# Heavy-chain swaps in an antibody Fv directed at the OCT domain of GTPase Obg

A phenylalanine set between two acidic residues marks the modelled binding site on the target, the OCT domain of GTPase Obg from *Corynebacterium melassecola*. The binder is an antibody Fv. All structures here are computed, and the effect of each swap is inferred from the predicted interface rather than measured.

Target sequence: VVHRTKGQFQIKPDPEVQGGFIITGEKPERWILQTDFENDEAVGYLADRLSKLGIEDGLRKAGAHVGANVTIGGISFEWEP

Starting Fv: VH: QVQLQESGPGLVKPSETLSLTCTVSGFLVGSYANHWVRQAPGKGLEWLGVIFRRGMWGYNTPFTSRLTISVDTSKNQFSLKLSSVTAADTAVYYCARLSSKALDHWGQGTLVTVSS VL: EIVLTQSPDFQSVTPKEKVTITCRASQSVGSYLHWYQQKPDQSPKLLIKHATTLDSGIPSRFSGSGSGTDFTLTINSLEAEDAATYYCQQSNDLPWTFGQGTKLEIK

Predicted starting complex, target first:
């Protein structure tokens, strides 16, 4: 069963990027806004928080491949499990 | 002595790809988020996007399908590619470094004209 | 997208007078509002970061104030070299946006 807590986040195909995904949700978007992307430790913390929220598992279940474009709150990254 | 310097062709034909490189010195390109900003003649500043590190970026909404920003840490450079250009893409293009949430150092800018 | 609206668009000013430029955000940006100066044919230069903090090397006649949605750049005792266009810019939300600019000219 693919589970995503209601109101936590959603994963949907990115209409602009083949094989890409857009993630929405109050928490992941707020965490993106709060992150100091100049600071590597802060970025690592963000990645850990997103993983614990279930984003990596959700991407696997949605069929994401290694290197897929993932966008949250206007920030895009290449997914690496 | 932080410095950023834009380079690339000053003339690009419509429908082709605009390609620019920013060479930085006085800091490691991989240690800072780096941005592209442009300014059409006589107009204001328009943020294009940021590269935080290889594999992590953010683009302004109108450019998401046409813009690619990349970084080359071995050359201490980051670059811009903007595909399918039109006359509306004629502008001075600036590269800039982010520090403490502000753009603290800018290149001198390079004019790119899109014309037949 | 957060729209930043500056006022005025243009001002012709006398040296040594006090100049005030405002920037209003369409929604709160907290203190992530920055001011840049752009002289003719030059790149922008950071003046004030985080609404109130002068960047290194910026003369003390420049100051910034405000938080949330309403911000002010002040130039106390304007000098001739301050003729430039001034931009506010927010870094609270992507996409980052600039105000439309305020051009100051010297009488």
């Amino acid at each position: 069963v693919v589970h995503r807590t209601k109101g936590q986040f959603q994963i949907k195909p990115d209409p602009e990027v083949q094989g890409g995904f857009i993630i929405t949700g109050e928490k992941p978007e707020r965490w993106i806004l709060q992150t100091d992307f100049e600071n590597d430790e802060a970025v690592g913390y963000l990645a850990d928080r997103l993983s614990k929220l279930g984003i990596e598992d959700g991407l696997r279940k949605a069929g994401a491949h290694v290197g897929a474009n993932v966008t949250i709150g206007g920030i895009s990254f290449e997914w690496e499990p | 002595q932080v410095q950023l310097q834009e380079s690339g062709p000053g003339l690009v034909k419509p429908s082709e790809t605009l390609s620019l490189t920013c060479t930085v010195s006085g800091f490691l390109v991989g240690s800072y988020a780096n941005h592209w900003v442009r300014q059409a003649p006589g107009k204001g500043l328009e943020w294009l996007g940021v590269i935080f590190r290889r594999g992590m970026w953010g683009y302004n909404t109108p450019f998401t399908s046409r813009l690619t920003i990349s970084v080359d840490t071995s050359k201490n450079q980051f670059s811009l590619k903007l595909s399918s250009v039109t006359a509306a893409d004629t502008a001075v293009y600036y590269c800039a470094r982010l520090s403490s949430k502000a753009l603290d150092h800018w290149g001198q800018g390079t004019l790119v004209t899109v014309s037949s | 997208e957060i729209v930043l609206t500056q006022s005025p668009d243009f001002q012709s000013v006398t040296p040594k007078e006090k100049v005030t430029i405002t920037c209003r955000a369409s929604q709160s940006v907290g203190s992530y509002l920055h001011w840049y100066q752009q002289k003719p044919d030059q790149s922008p230069k950071l003046l004030i970061k985080h609404a109130t903090t002068l960047d290194s090397g910026i003369p003390s006649r420049f100051s910034g104030s405000g938080s949330g949605t309403d911000f002010t750049l002040t130039i106390n005792s304007l000098e001739a070299e301050d003729a430039a266009t001034y931009y506010c810019q927010q870094s609270n939300d992507l996409p980052w946006t600039f105000g439309q600019g305020t051009k100051l000219e010297i009488k």

Numbering is sequential along each chain, and binder residues are marked heavy or light. Each variant is compared with the parent sequence, the best design up to that point.

## Heavy lysine 101 to phenylalanine

The heavy lysine 101 to phenylalanine variant is predicted to bind far less avidly than the parent sequence. This CDR-H3 lysine grazes target Thr35, Asp36 and Glu38, and with phenylalanine the complex cannot be modelled confidently. A positive charge may matter beside this acidic loop, and lysine stays.

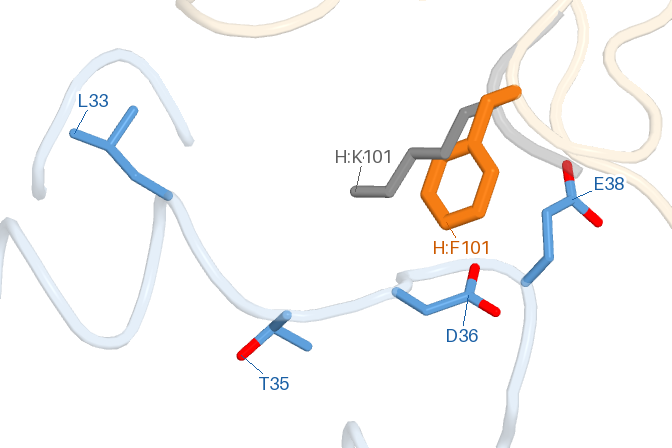
Heavy lysine 101 (gray, old) to phenylalanine (orange, new), with target Leu33, Thr35, Asp36 and Glu38 (blue). These views use one predicted model apiece and draw its polar contacts as dashes; some don't hold up in repeat predictions, and the text doesn't count them.

## Heavy phenylalanine 52 to tryptophan

Swapping heavy phenylalanine 52 to tryptophan gives a looser predicted binder than the parent sequence. The CDR-H2 phenylalanine rests against target Phe37 and Ile75, whereas the variant has no reliable placement. The larger indole may not fit, so phenylalanine is retained.

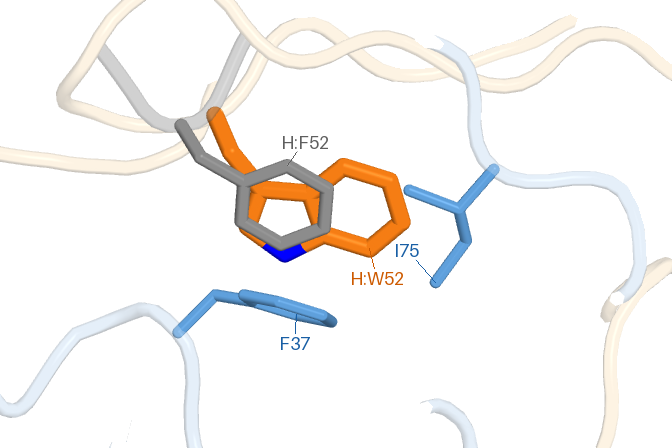
Heavy phenylalanine 52 to tryptophan, with target Phe37 and Ile75.

## Heavy methionine 56 to phenylalanine

The heavy methionine 56 to phenylalanine variant has better computed binding than the parent sequence. In CDR-H2, methionine contacts target Phe37, Val43 and Phe77. Phenylalanine keeps these partners and adds Ile75, while heavy Arg54 settles against target Asp40. A rigid ring probably fills this hydrophobic patch more fully, and the swap is carried forward.

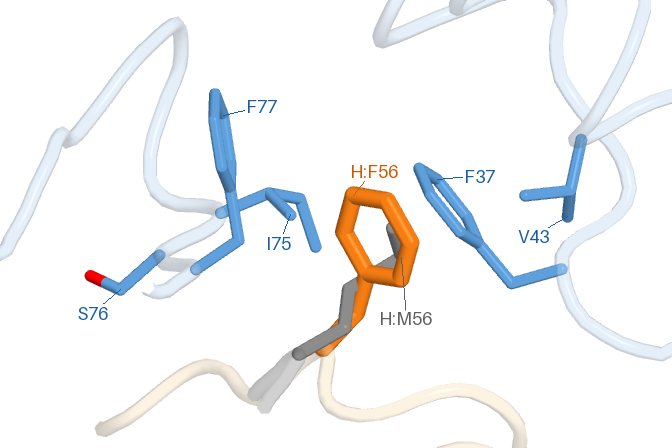
Heavy methionine 56 to phenylalanine, with target Phe37, Val43, Ile75 and Phe77.

## Heavy serine 100 to tryptophan

The heavy serine 100 to tryptophan variant is expected to bind much as the parent sequence does. This CDR-H3 serine has no consistent contact at this stage. Tryptophan only brushes target Glu38, although heavy Lys101 gains a salt bridge to target Asp36. The added bulk apparently finds little to cover, and serine stays.

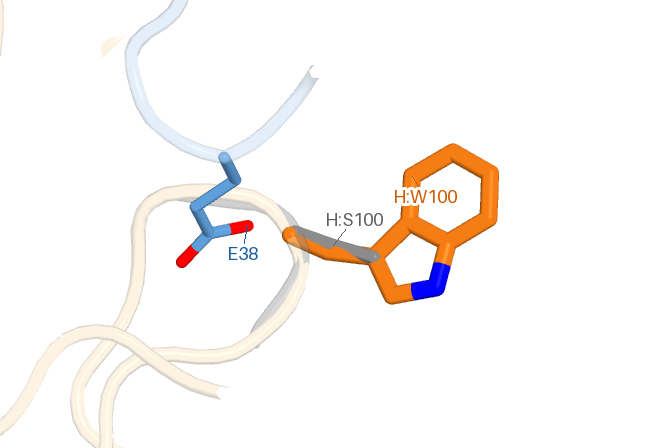
Heavy serine 100 to tryptophan, with target Glu38.

## Heavy glycine 55 to asparagine

Changing heavy glycine 55 to asparagine yields a much looser predicted binder than the parent sequence. The glycine lightly touches target Ser76, Phe77 and Glu78, and the variant cannot be placed with confidence. The CDR-H2 turn may need a backbone conformation that favors glycine, which is kept.

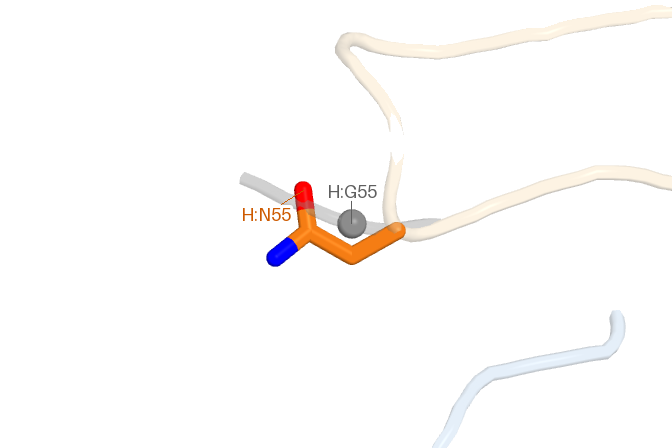
Heavy glycine 55 to asparagine, with no target residue near enough to be drawn.

## Heavy leucine 98 to serine

For heavy leucine 98 to serine, computed binding is far better than that of the parent sequence. Leucine presses a nonpolar side chain against target Glu38, whereas serine hydrogen-bonds to it. The backbones of heavy Ser100 and Lys101 also gain hydrogen bonds to that glutamate. CDR-H3 thus seems to offer the carboxylate a polar cradle that compensates for displaced water. The swap is adopted.

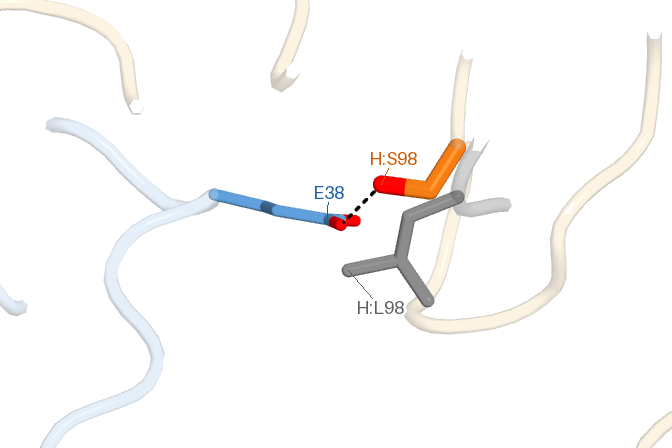
Heavy leucine 98 to serine, with target Glu38.

## Heavy phenylalanine 52 to leucine

The heavy phenylalanine 52 to leucine variant is predicted to bind less avidly than the parent sequence. Phenylalanine now contacts target Phe37 and Glu38, but leucine reaches only Phe37. Gains elsewhere, including a salt bridge that replaces a hydrogen bond between heavy Arg54 and target Asp40, do not compensate. With larger and smaller replacements both disfavored, phenylalanine appears well sized and stays.

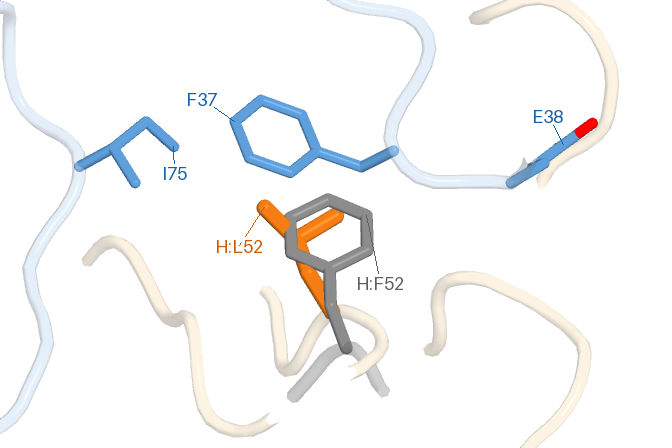
Heavy phenylalanine 52 to leucine, with target Phe37, Glu38 and Ile75.

## Heavy arginine 54 to isoleucine

Swapping heavy arginine 54 to isoleucine produces a far looser modelled binder than the parent sequence. Both side chains reach from CDR-H2 to target Val43, but only arginine hydrogen-bonds to the backbone of target Asp40. Nonpolar contact alone seems insufficient here, and arginine remains.

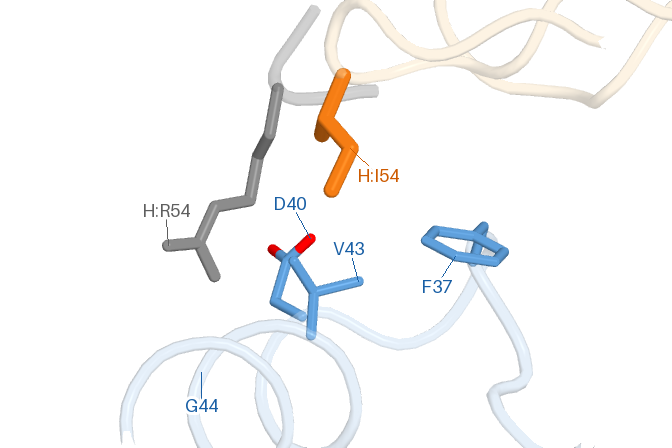
Heavy arginine 54 to isoleucine, with target Phe37, Asp40, Val43 and Gly44.

## Heavy tryptophan 57 to methionine

The heavy tryptophan 57 to methionine variant has worse computed binding than the parent sequence. This CDR-H2 tryptophan lies across target strand residues Asn69, Ser76, Phe77 and Glu78. Methionine preserves the backbone hydrogen bond to Ser76 but packs against that residue alone, and heavy Arg54 loses its hydrogen bond to target Asp40. The broad indole probably covers the strands better and is kept.

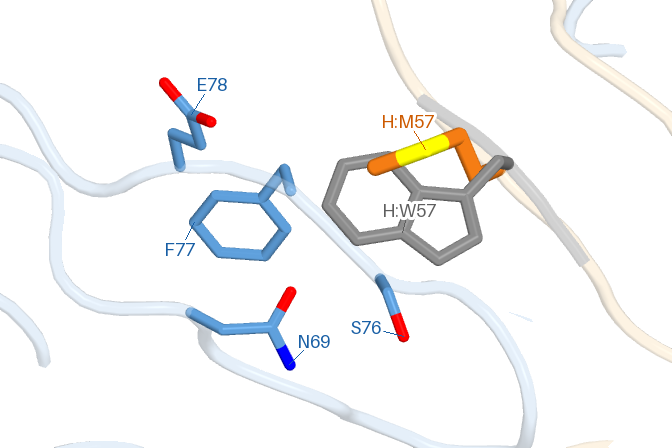
Heavy tryptophan 57 to methionine, with target Asn69, Ser76, Phe77 and Glu78.

## Heavy arginine 53 to leucine

The heavy arginine 53 to leucine variant is expected to bind more avidly than the parent sequence. This CDR-H2 position trades a salt bridge with target Asp40 for packing against Glu38 and Asp40. Heavy Arg54 takes over the salt bridge in place of its hydrogen bond, and heavy Phe56 reaches target Leu46. One arginine may serve the aspartate better than two adjacent ones. Leucine is carried forward.

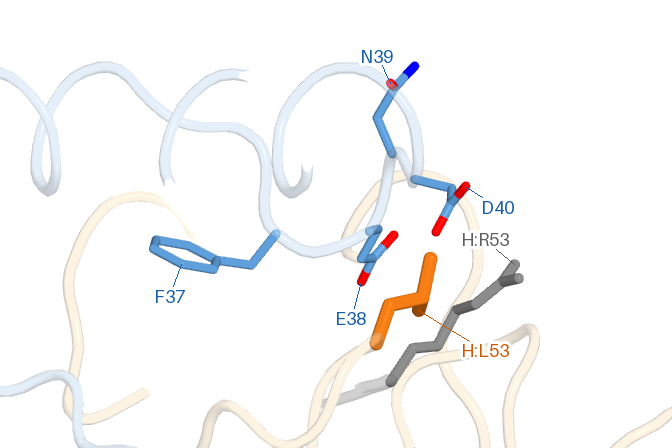
Heavy arginine 53 to leucine, with target Phe37, Glu38, Asn39 and Asp40.

## Heavy glycine 55 to arginine

Changing heavy glycine 55 to arginine gives a far looser predicted binder than the parent sequence. Glycine only skims target Ser76 and Phe77, yet arginine leaves no dependable model of the complex. The contacts do not explain this, but the similar result with asparagine suggests a constraint on space or backbone shape. Glycine stays.

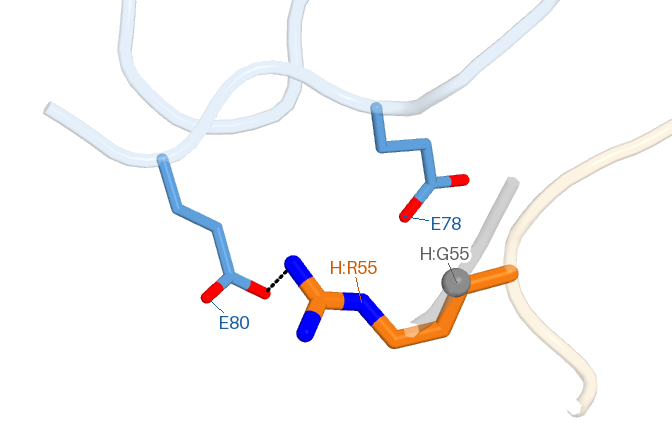
Heavy glycine 55 to arginine, with target Glu78 and Glu80.

## Heavy arginine 54 to threonine

For heavy arginine 54 to threonine, computed binding is far worse than that of the parent sequence. Arginine forms a salt bridge with target Asp40 and lies against Val43 and Gly44. Threonine contacts target Asp40 and Val43 and hydrogen-bonds to the Phe37 backbone, while heavy Leu53 and Phe56 lose target Asp40 and Leu46, respectively. Like isoleucine, threonine lacks the reach and charge that probably favor arginine, which is retained.

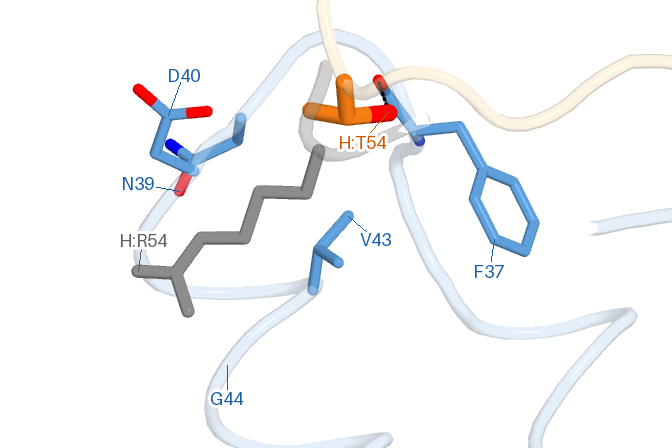
Heavy arginine 54 to threonine, with target Phe37, Asp40, Val43 and Gly44.

## Heavy leucine 53 to glutamate

The heavy leucine 53 to glutamate variant is predicted to bind much less avidly than the parent sequence. Leucine sits against target Glu38 and Asp40, whereas glutamate scarcely meets Phe37 and Glu38. Heavy Phe52 exchanges target Ile75 for Glu38, and heavy Phe56 loses target Leu46. Repulsion from the target's acidic residues is a likely cause, and leucine stays.

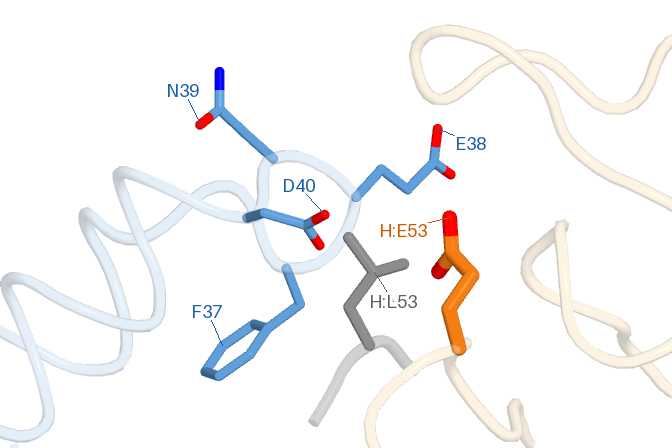
Heavy leucine 53 to glutamate, with target Phe37, Glu38, Asn39 and Asp40.

## Heavy glycine 58 to tyrosine

Swapping heavy glycine 58 to tyrosine yields a tighter predicted binder than the parent sequence. This CDR-H2 glycine hardly reaches target Gly74, while tyrosine rests on both Gly74 and Ile75. A side chain here may extend the interface or steady the backbone. The swap is adopted.

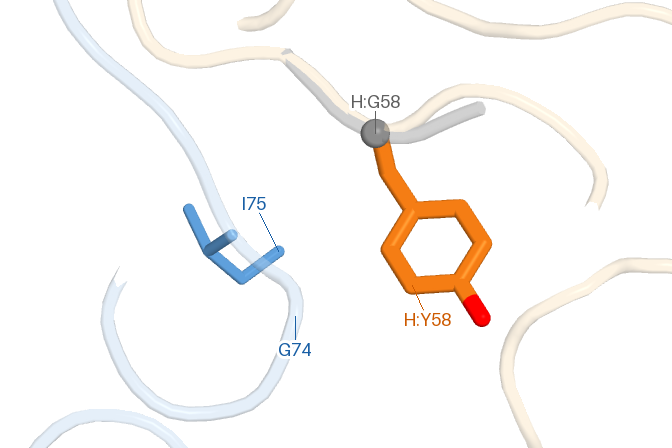
Heavy glycine 58 to tyrosine, with target Gly74 and Ile75.

## Heavy leucine 53 to proline

The heavy leucine 53 to proline variant roughly matches the parent sequence in computed binding. Leucine contacts target Glu38, Asn39 and Asp40, while proline merely brushes Phe37, and heavy Phe56 loses target Leu46. New contacts from heavy Phe52, Arg54 and Lys101 to target Glu38, Asp40 and Asp36, respectively, may offset these losses. Leucine is kept.

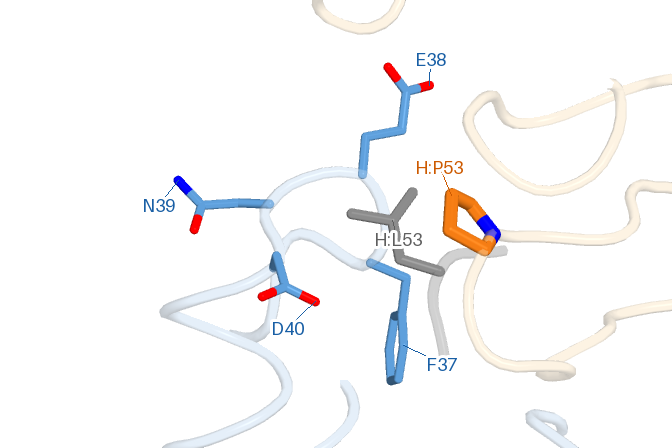
Heavy leucine 53 to proline, with target Phe37, Glu38, Asn39 and Asp40.

## Heavy tyrosine 58 to serine

The heavy tyrosine 58 to serine variant is expected to bind about as well as the parent sequence. Packing against target Gly74 and Ile75 gives way to a hydrogen bond with the Gly74 backbone. Either kind of contact seems to serve, and tyrosine remains.

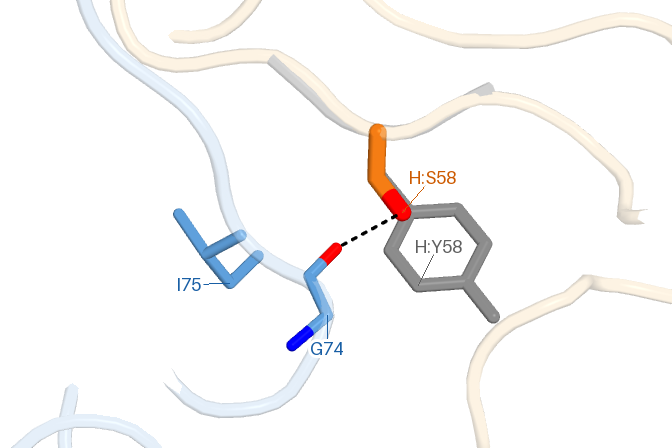
Heavy tyrosine 58 to serine, with target Gly74 and Ile75.

## The final design and what the target favors

The best design combines heavy arginine 53 to leucine, methionine 56 to phenylalanine, glycine 58 to tyrosine and leucine 98 to serine. Its interface is confidently modelled, and it is predicted to bind far better than the starting Fv.

Final Fv: VH: QVQLQESGPGLVKPSETLSLTCTVSGFLVGSYANHWVRQAPGKGLEWLGVIFLRGFWYYNTPFTSRLTISVDTSKNQFSLKLSSVTAADTAVYYCARSSSKALDHWGQGTLVTVSS VL: EIVLTQSPDFQSVTPKEKVTITCRASQSVGSYLHWYQQKPDQSPKLLIKHATTLDSGIPSRFSGSGSGTDFTLTINSLEAEDAATYYCQQSNDLPWTFGQGTKLEIK

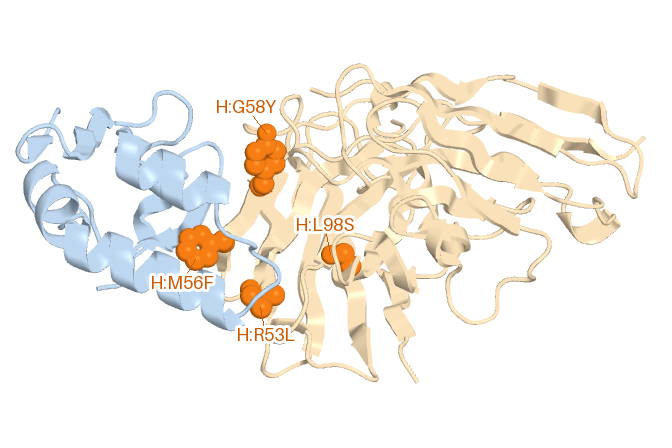
The whole final complex, with the target pale blue, the binder pale orange and the side chains that differ from the start as orange spheres.

The predictions favor an aromatic CDR-H2, with heavy Phe52 and Phe56 on the hydrophobic patch around target Phe37 and Ile75, and heavy Trp57 across the adjoining strands. They also favor polar partners for the acidic residues: heavy Ser98 and the CDR-H3 backbone for target Glu38, heavy Arg54 for target Asp40, and heavy Lys101 beside the acidic loop. Uncharged leucine or proline suits heavy position 53, and tyrosine or serine suits heavy position 58.

The same predictions argue against replacing heavy Gly55, resizing heavy Phe52, or trading heavy Arg54 or Trp57 for smaller residues. Near the target's acidic stretch, they disfavor leucine at heavy position 98, phenylalanine at heavy position 101, and a charge, especially a negative one, at heavy position 53.